The target is a bacterial PqqD family protein.

Target sequence: MMKQDKYNFVLYIPEITHKQYRLNDEGKVILDLGLNPMKKLMGKLVNRQPISDIELDELSSSAWLNINGERSILDLARIQSEKTGDDIDESVRRIVQFIRYISKRGWIKFKGYKKN

Starting antibody Fv, with heavy (H:) and light (L:) chains each numbered sequentially: VH: QVQLQQSDAELVKPGASVKISCKASGYTKKFSGMHWAKQKPEQGLEWIGYILTSLGAAKYNEKFKGKATLTADKSSSTAYMQLNSLTSEDSAVYFCKRNERDHWGQGTTLTVSS VL: DIQMTQSPASLSVSVGETVTITCRASENINNNLAWYQQKQGKSPQLLVYAASNLADGVPSRFSGSGSGTQYSLKINSLQSEDFGSYYCQHIVQFPVTFGGGTRLEIK

Predicted structure:
């Protein structure tokens, strides 16, 4: 049975490690990918700019800004559920998906977890 | 075309709290972010924090954690900053600023009597 | 935190002169730098965003340049309305920080 892994993960406490982020004109978070010189050169050779940053949508921007090294993934989901009016299960699904995405890229680390 | 109107100057006693407002006029859906800054007389600007006003997520300068609390009311297009446990070091002009280009409030002068 | 070192702190010049104000970031800010003008008793007004783009309504005598950690604001042929204080600001990470300012005074 795999149900326990999902709930255990939501007790983990993320902390931002990717400091290179800014806000666009709409207040959304833009994460800077930090292109190296070779990627920039390859973009010029094919007359295409390589992607140097990623704009988070409004919900993901809110989630990113709410990460403070004290809130668990579940806390982040509860906050988003309250602000959007979405049910908690939907908010948990979105937050877990977002956290896994940014964790895989090394933009956060997990400080610990809240006790059961 | 977008304007930020801040609340009036405040004169308060040490130890009190104050809540400064910043109302956006124009397009409320375009203004989902608000910065706050402090400026003591004849000194530079100091960033306090940022709030994503549509959803209330906020980040603070570490210096102002516990001092400042940022909130927003989407229905009235108004952002708020509460300053707690006031001392003379909190006497300053406080500005709100949109994340969009070139939109600052007029400033709110806070004087904490010593 | 990213520190913004702005120079000079003050400058005494005459109308018609050309002025350059510099701002150095303690780390690469990838042109995420703004310049503001603040006249005494007023709120700051944006002059330049993204290091080199003039804000709407800003006279062409203002220009921004630079990259990486080094940035400049140039004011050609100063006018009497240009006296006041100037600040740089980065917006690349939190906390957002400002330069210490440059006071531009009449000689």
């Amino acid at each position: 049975m795999m149900k326990q892994d999902k709930y255990n993960f939501v007790l983990y406490i993320p902390e931002i490690t990717h400091k290179q982020y800014r806000l666009n004109d709409e207040g959304k978070v833009i994460l800077d990918l930090g292109l190296n010189p070779m990627k920039k050169l390859m973009g010029k050779l094919v007359n295409r700019q390589p992607i140097s940053d990623i704009e988070l949508d409004e919900l993901s921007s809110s989630a990113w800004l709410n990460i403070n090294g004290e809130r668990s993934i579940l806390d982040l989901a509860r906050i988003q559920s309250e602000k959007t009016g979405d049910d908690i299960d939907e908010s948990v699904r979105r937050i877990v998906q977002f956290i896994r995405y940014i964790s895989k890229r090394g933009w956060i680390k997990f400080k610990g977890y809240k006790k059961n | 075309q977008v304007q930020l109107q801040q609340s009036d100057a405040e004169l308060v006693k040490p130890g009190a709290s104050v809540k400064i407002s910043c109302k956006a006029s124009g397009y409320t859906k375009k203004f989902s972010g608000m910065h706050w800054a402090k400026q003591k007389p004849e000194q530079g600007l100091e960033w306090i924090g940022y709030i994503l006003t549509s959803l209330g997520a906020a980040k603070y300068n570490e210096k102002f954690k516990g001092k400042a609390t940022l909130t927003a009311d989407k229905s009235s297009s108004t952002a708020y900053m509460q300053l707690n446990s006031l001392t003379s070091e909190d006497s300053a002009v406080y500005f709100c600023k949109r994340n969009e280009r070139d939109h600052w409030g007029q400033g709110t002068t806070l004087t904490v009597s010593s | 935190d990213i520190q913004m070192t702005q120079s000079p702190a003050s400058l005494s010049v005459s109308v018609g002169e050309t002025v350059t104000i510099t701002c150095r970031a303690s780390e690469n800010i990838n042109n995420n730098l703004a310049w503001y003008q603040q006249k005494q008793g007023k709120s700051p007004q944006l002059l330049v965003y993204a290091a080199s783009n003039l804000a709407d309504g800003v006279p062409s005598r203002f220009s921004g340049s630079g990259s990486g950690t080094q940035y400049s604001l140039k004011i050609n042929s100063l006018q009497s309305e240009d006296f006041g204080s100037y600040y740089c600001q980065h917006i690349v990470q939190f906390p957002v920080t400002f330069g210490g300012g440059t006071r531009l005074e009449i000689k």

All structures and outcomes below are a model's predictions, and none has been verified by measurement.

The first mutant, H:p.Ser32Trp, replaces a CDR-H1 serine that only grazes target Glu26. It scores level with the starting design, which remains the current lead. Tryptophan also just grazes Glu26, so its large ring apparently finds no additional surface to cover.

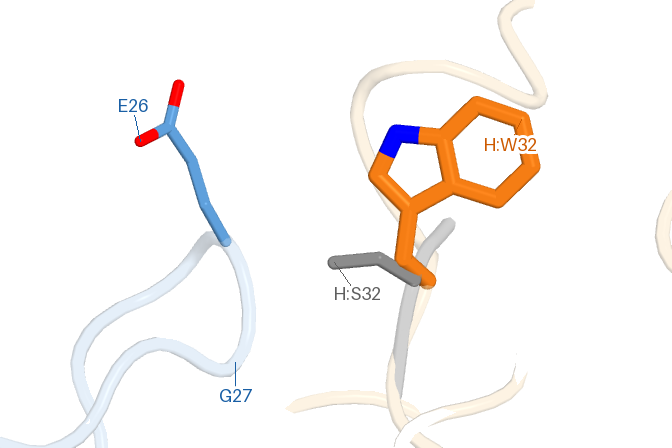
H:p.Ser32Trp beside target Glu26 and Gly27, with the old side chain gray, the new one orange and target residues blue. These views use one predicted model apiece and draw its polar contacts as dashes; the text follows the consensus of the predictions, so the two can differ.

H:p.Ala57Thr alters a CDR-H2 alanine lying against Ser62 and Leu65 of a target helix. Predicted binding is essentially unchanged, and the edit is dropped. Threonine keeps both contacts and hydrogen-bonds to Ser62. Elsewhere the light chain gains packing while H:Leu55 and H:Lys59 lose some, so the effects may cancel.

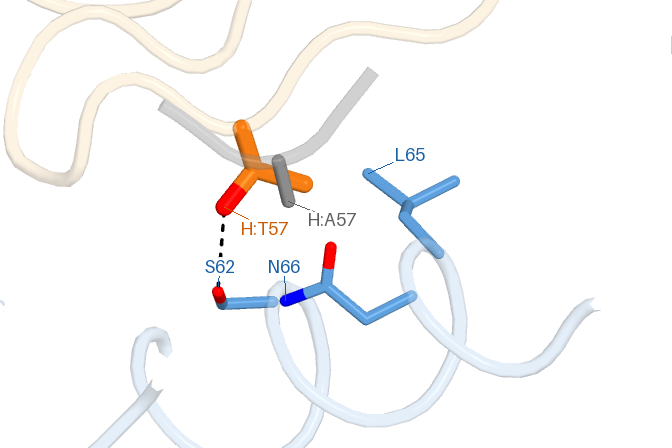
H:p.Ala57Thr with target Ser62, Leu65 and Asn66.

H:p.Glu100Tyr/L:p.Ile91Val changes a CDR-H3 glutamate with no consistent target contact and a CDR-L3 isoleucine that brushes target Tyr21 and Arg22. By the model, this mutant is far less likely to bind, and it is discarded. It cannot be placed reliably on the target, so contacts neither explain the loss nor single out either edit.

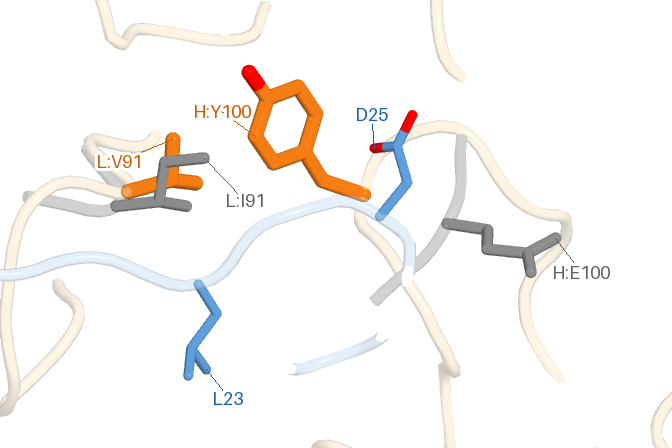
H:p.Glu100Tyr/L:p.Ile91Val laid onto the earlier pose, with target Leu23 and Asp25.

L:p.Val92Gly removes the side chain of a CDR-L3 residue whose backbone hydrogen-bonds to that of Tyr21, in a target strand. The edit is predicted to strengthen binding, and the mutant becomes the current lead. Glycine makes the same bond, leaving the gain unexplained by contacts. Its flexibility may let the loop settle more easily.

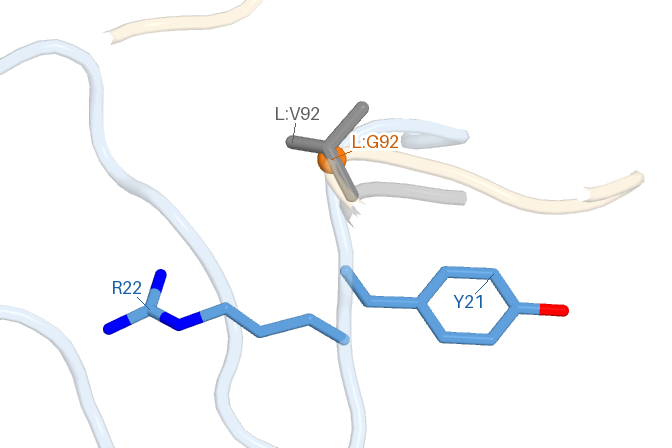
L:p.Val92Gly with target Tyr21 and Arg22.

In H:p.Phe31Arg/L:p.Ile91Gln, the outgoing CDR-H1 phenylalanine rests against target Glu26 and Glu58, and the isoleucine skims target Tyr21 and Arg22. The mutant scores above the current lead, and both edits are carried forward. H:Arg31 lightly touches target Asp25 and Glu26, while L:Gln91 brushes target Tyr21, Arg22 and Leu23. A positive charge may suit this acidic patch better than an aromatic ring, but the two contributions cannot be separated.

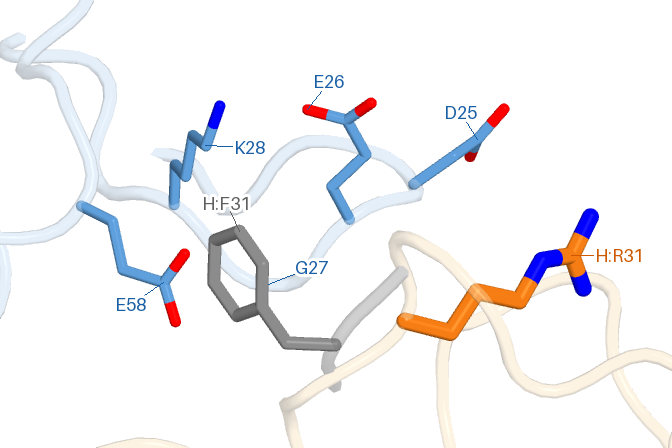
H:p.Phe31Arg with target Asp25, Glu26, Gly27, Lys28 and Glu58.

L:p.Gly92Pro revisits the residue whose backbone pairs with target Tyr21. The mutant is predicted to bind far more weakly, so glycine stays. Proline leans on target Arg22 and loses the backbone bond. H:Tyr50 also loses its hydrogen bond to target Gly27, although H:Arg31 gains a salt bridge to target Glu58. Proline, which is rigid and lacks an amide hydrogen, probably reshapes the loop and disturbs the wider fit.

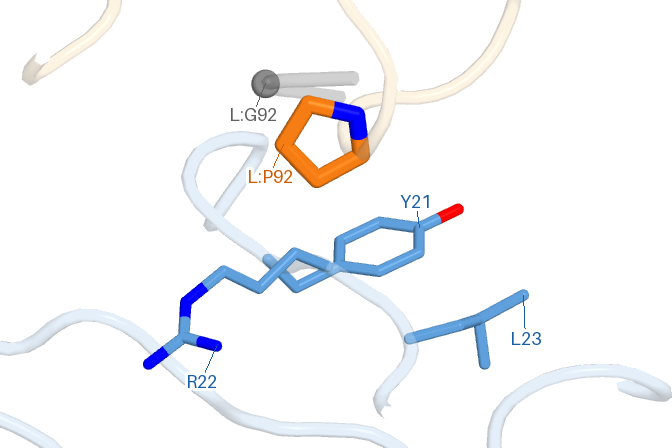
L:p.Gly92Pro with target Tyr21, Arg22 and Leu23, the earlier binder laid onto the new pose.

H:p.Tyr50Gln replaces a CDR-H2 tyrosine that contacts target Leu23, Gly27 and Leu65 and hydrogen-bonds to the Gly27 backbone. It scores far below the current lead and is set aside. No dependable binding arrangement emerges. Glutamine can form hydrogen bonds, but it probably cannot replace an aromatic ring against the leucines.

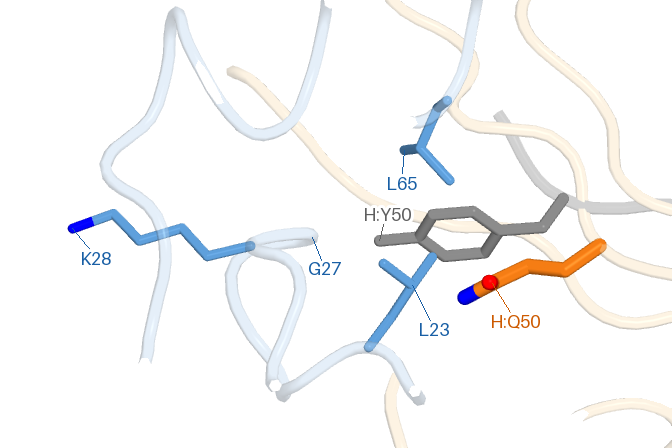
H:p.Tyr50Gln with target Leu23, Gly27, Lys28 and Leu65.

L:p.Phe94Leu exchanges a CDR-L3 phenylalanine resting on target Tyr21. The mutant is predicted to bind more tightly and becomes the current lead. Leucine keeps that contact, and H:Asn99 now sits against target Asn24 and hydrogen-bonds to its backbone, while L:Gly92 loses its bond to Tyr21. The smaller hydrophobic side chain may allow a shift that engages CDR-H3.

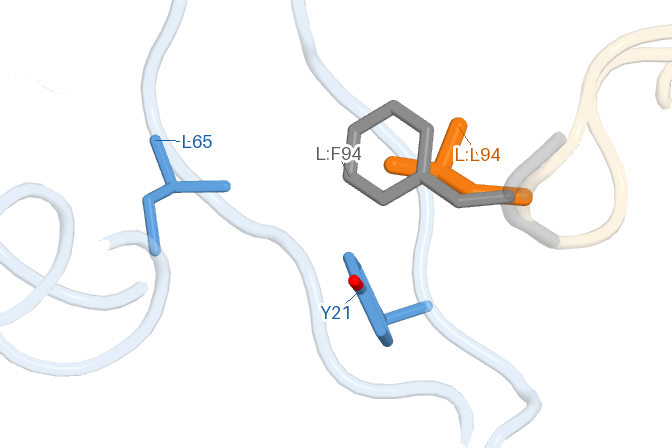
L:p.Phe94Leu with target Tyr21 and Leu65.

H:p.Ser32Leu changes a serine that, in the current lead, hydrogen-bonds to target Glu58. The edit is predicted to weaken binding greatly and is not kept. Leucine finds no stable partner, and H:Asn99 loses its hold on target Asn24, although H:Arg31 gains a bond to the backbone of target Glu26. Loss of the hydroxyl is a likely cause. Tryptophan may have been tolerated earlier because the serine was not yet bonded to Glu58.

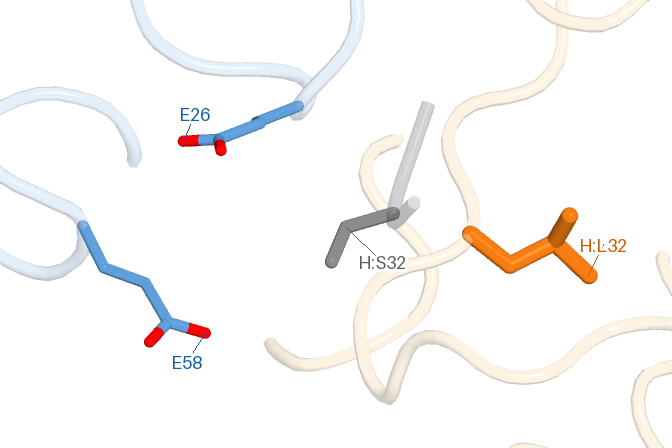
H:p.Ser32Leu with target Glu26 and Glu58.

H:p.Leu55Asn/L:p.Gly92Ser replaces a CDR-H2 leucine lying across target Glu58, Leu59 and Ser62, and a glycine that now only skirts target Lys19, Gln20 and Tyr21. The pair scores far below the current lead and is dropped. H:Asn55 hydrogen-bonds to target Ser62 and, through its backbone, to target Lys83. L:Ser92 restores the backbone bond to Tyr21, but H:Asn99 disengages from target Asn24. The new polar bonds may not repay the lost packing, though either edit could be responsible.

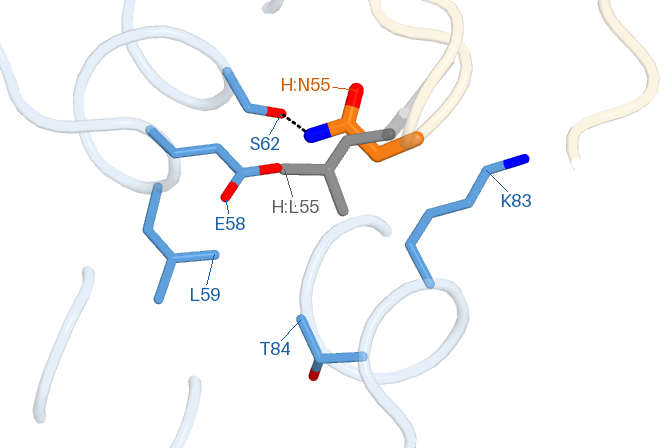
H:p.Leu55Asn with target Glu58, Leu59, Ser62, Lys83 and Thr84.

H:p.Tyr50Arg substitutes the tyrosine that lies against target Leu23 and Leu65 and bonds to the Gly27 backbone. Binding is far less likely by the model, and tyrosine is retained. As with glutamine, the complex cannot be modelled with confidence. A flexible, charged side chain is presumably a poor match for this hydrophobic patch.

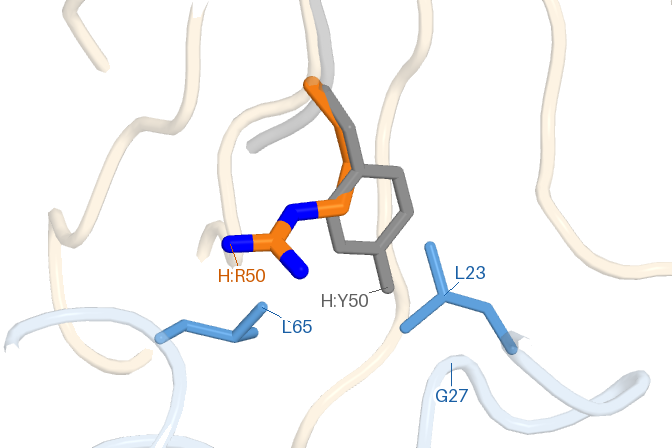
H:p.Tyr50Arg laid onto the earlier pose, with target Leu23, Gly27 and Leu65.

H:p.Leu55Ile puts an isomer in place of the leucine covering target Glu58, Leu59 and Ser62. This mutant is predicted to bind much more weakly and is discarded. Isoleucine keeps Ser62 but trades the other contacts for target Lys83, and H:Tyr50, H:Ala57 and H:Asn99 each lose an interaction. Shape appears to matter as well as hydrophobicity, since branching next to the backbone may prevent a close fit to the helix.

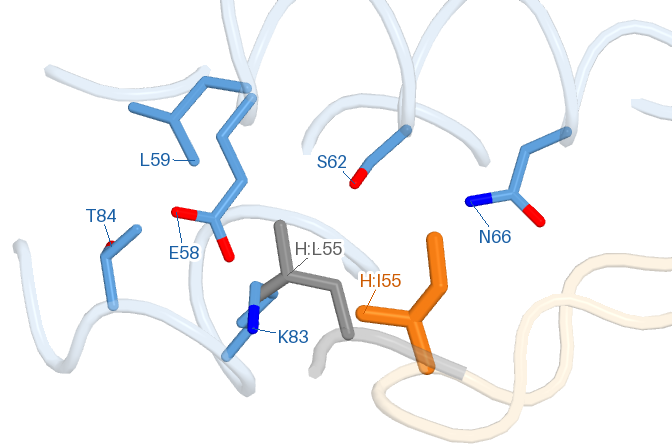
H:p.Leu55Ile with target Glu58, Leu59, Ser62 and Lys83.

H:p.Tyr50Ser/H:p.Leu52Gly shortens two CDR-H2 residues: the tyrosine engaging target Leu23, Gly27 and Leu65, and a leucine seated on target Gly27, Ser61, Ser62 and Leu65. Together the edits are predicted to weaken binding sharply, and neither is kept. Both replacements make only glancing contacts. New interactions elsewhere, including a salt bridge from H:Lys29 to target Glu26, apparently cannot offset the lost nonpolar surface. The share due to each edit is unknown.

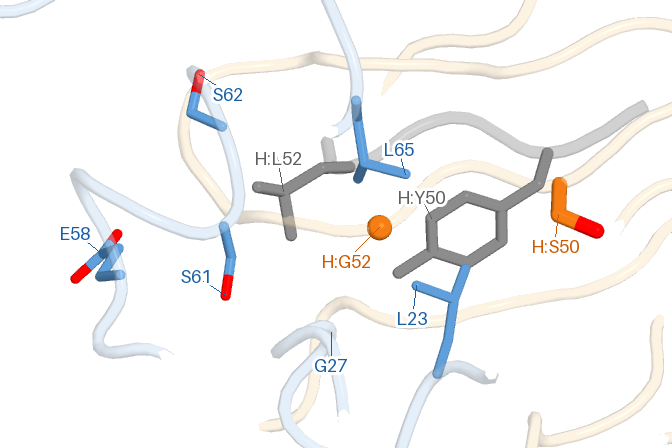
H:p.Tyr50Ser/H:p.Leu52Gly with target Leu23, Gly27, Ser61, Ser62 and Leu65.

L:p.Gln93Met alters a CDR-L3 glutamine lying along target Lys19. It scores about the same as the current lead, which stands. Methionine contacts both Lys19 and target Gln20, but extra nonpolar contact with these polar loop residues seems to add little.

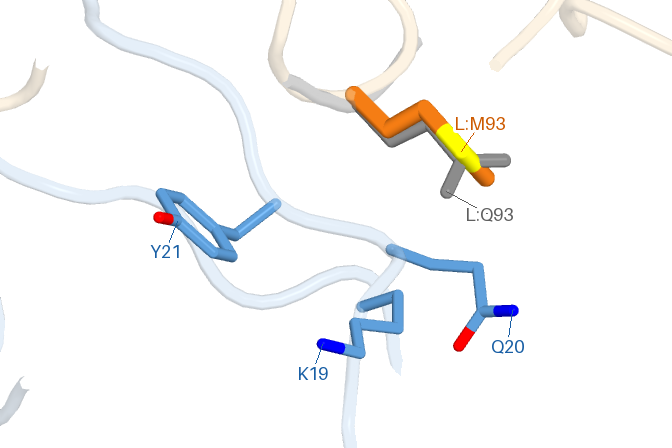
L:p.Gln93Met with target Lys19, Gln20 and Tyr21.

H:p.Ala57Leu enlarges the alanine facing target Ser62 and Leu65. The mutant scores far below the current lead, so alanine stays. Leucine touches the same residues, but H:Tyr50 loses Leu65 and H:Leu55 loses Ser62. H:Lys59 moves its hydrogen bond from the backbone of target Ile67 to that of Leu65 and approaches the like charge of target Arg71. There appears to be room for threonine here, whereas leucine displaces its neighbours.

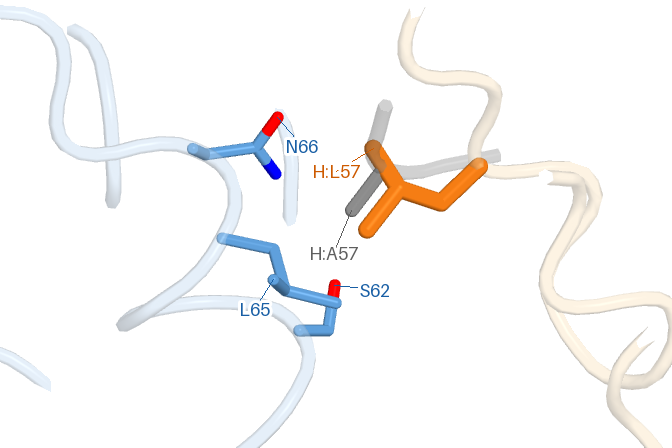
H:p.Ala57Leu with target Ser62, Leu65 and Asn66.

H:p.Lys30Gly removes a CDR-H1 lysine in marginal contact with target Glu26. By the model, binding is about as likely as before, and the edit is not adopted. Glycine is equally peripheral, which suggests that the lysine's charge contributes little despite the nearby acid.

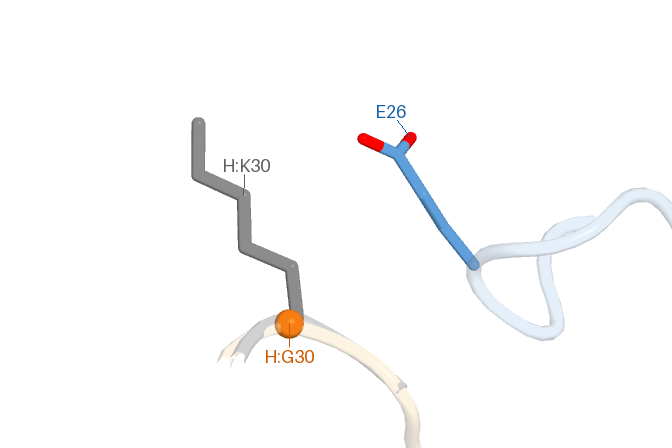
H:p.Lys30Gly with target Glu26.

H:p.Asn99Glu/L:p.Gly92Pro changes the CDR-H3 asparagine that contacts target Asn24 and Asp25 and bonds to the Asn24 backbone, along with the glycine skirting target Lys19 to Tyr21. The mutant is predicted to bind more weakly and is dropped. The antibody docks differently, with H:Glu99 forming a salt bridge to target Arg78 and touching Ile88, and L:Pro92 engaging target Arg78 and Ile79. A negative charge near Asp25, a stiffened loop or both may disfavor the original arrangement.

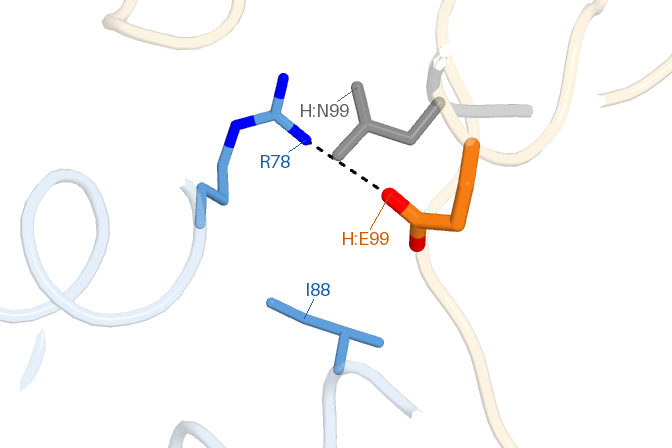
H:p.Asn99Glu with target Arg78 and Ile88, the earlier binder laid onto the new pose.

The best design overall is H:p.Phe31Arg/L:p.Ile91Gln/L:p.Val92Gly/L:p.Phe94Leu. It scores far above the starting design, and its interface is modelled with confidence.

Final sequence: VH: QVQLQQSDAELVKPGASVKISCKASGYTKKRSGMHWAKQKPEQGLEWIGYILTSLGAAKYNEKFKGKATLTADKSSSTAYMQLNSLTSEDSAVYFCKRNERDHWGQGTTLTVSS VL: DIQMTQSPASLSVSVGETVTITCRASENINNNLAWYQQKQGKSPQLLVYAASNLADGVPSRFSGSGSGTQYSLKINSLQSEDFGSYYCQHQGQLPVTFGGGTRLEIK

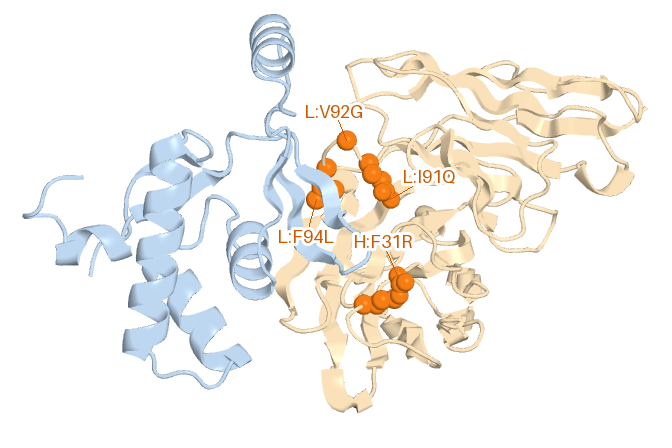
The final complex, with the target pale blue, the binder pale orange and side chains that differ from the start as orange spheres.

Against this target, the predictions favor an interface built on CDR-H2. Tyrosine at H:50 covers target Leu23 and Leu65 while bonding to the Gly27 backbone. Leucines at H:52 and H:55 and a small residue at H:57, alanine or threonine, fit the target helix from Glu58 to Leu65. Polar side chains secure the edges: H:Ser32 and H:Ser54 bond to target Glu58, H:Lys59 to the backbone of target Ile67, and H:Asn99 to that of target Asn24. Of these positions, H:54 and H:59 are untested, and H:52 and H:99 are changed only alongside other edits.

In CDR-L3, the model prefers glycine at L:92 and leucine at L:94 beside target Tyr21. It also favors H:Arg31, near the target's acidic loop, together with L:Gln91. The changes to avoid are polar or charged replacements for H:Tyr50, branching near the backbone at H:55, bulk at H:57, proline at L:92, and loss of the H:Ser32 hydroxyl once it engages Glu58. In these predictions, an added hydrogen bond or salt bridge does not make up for substantial loss of packing at the centre of the interface.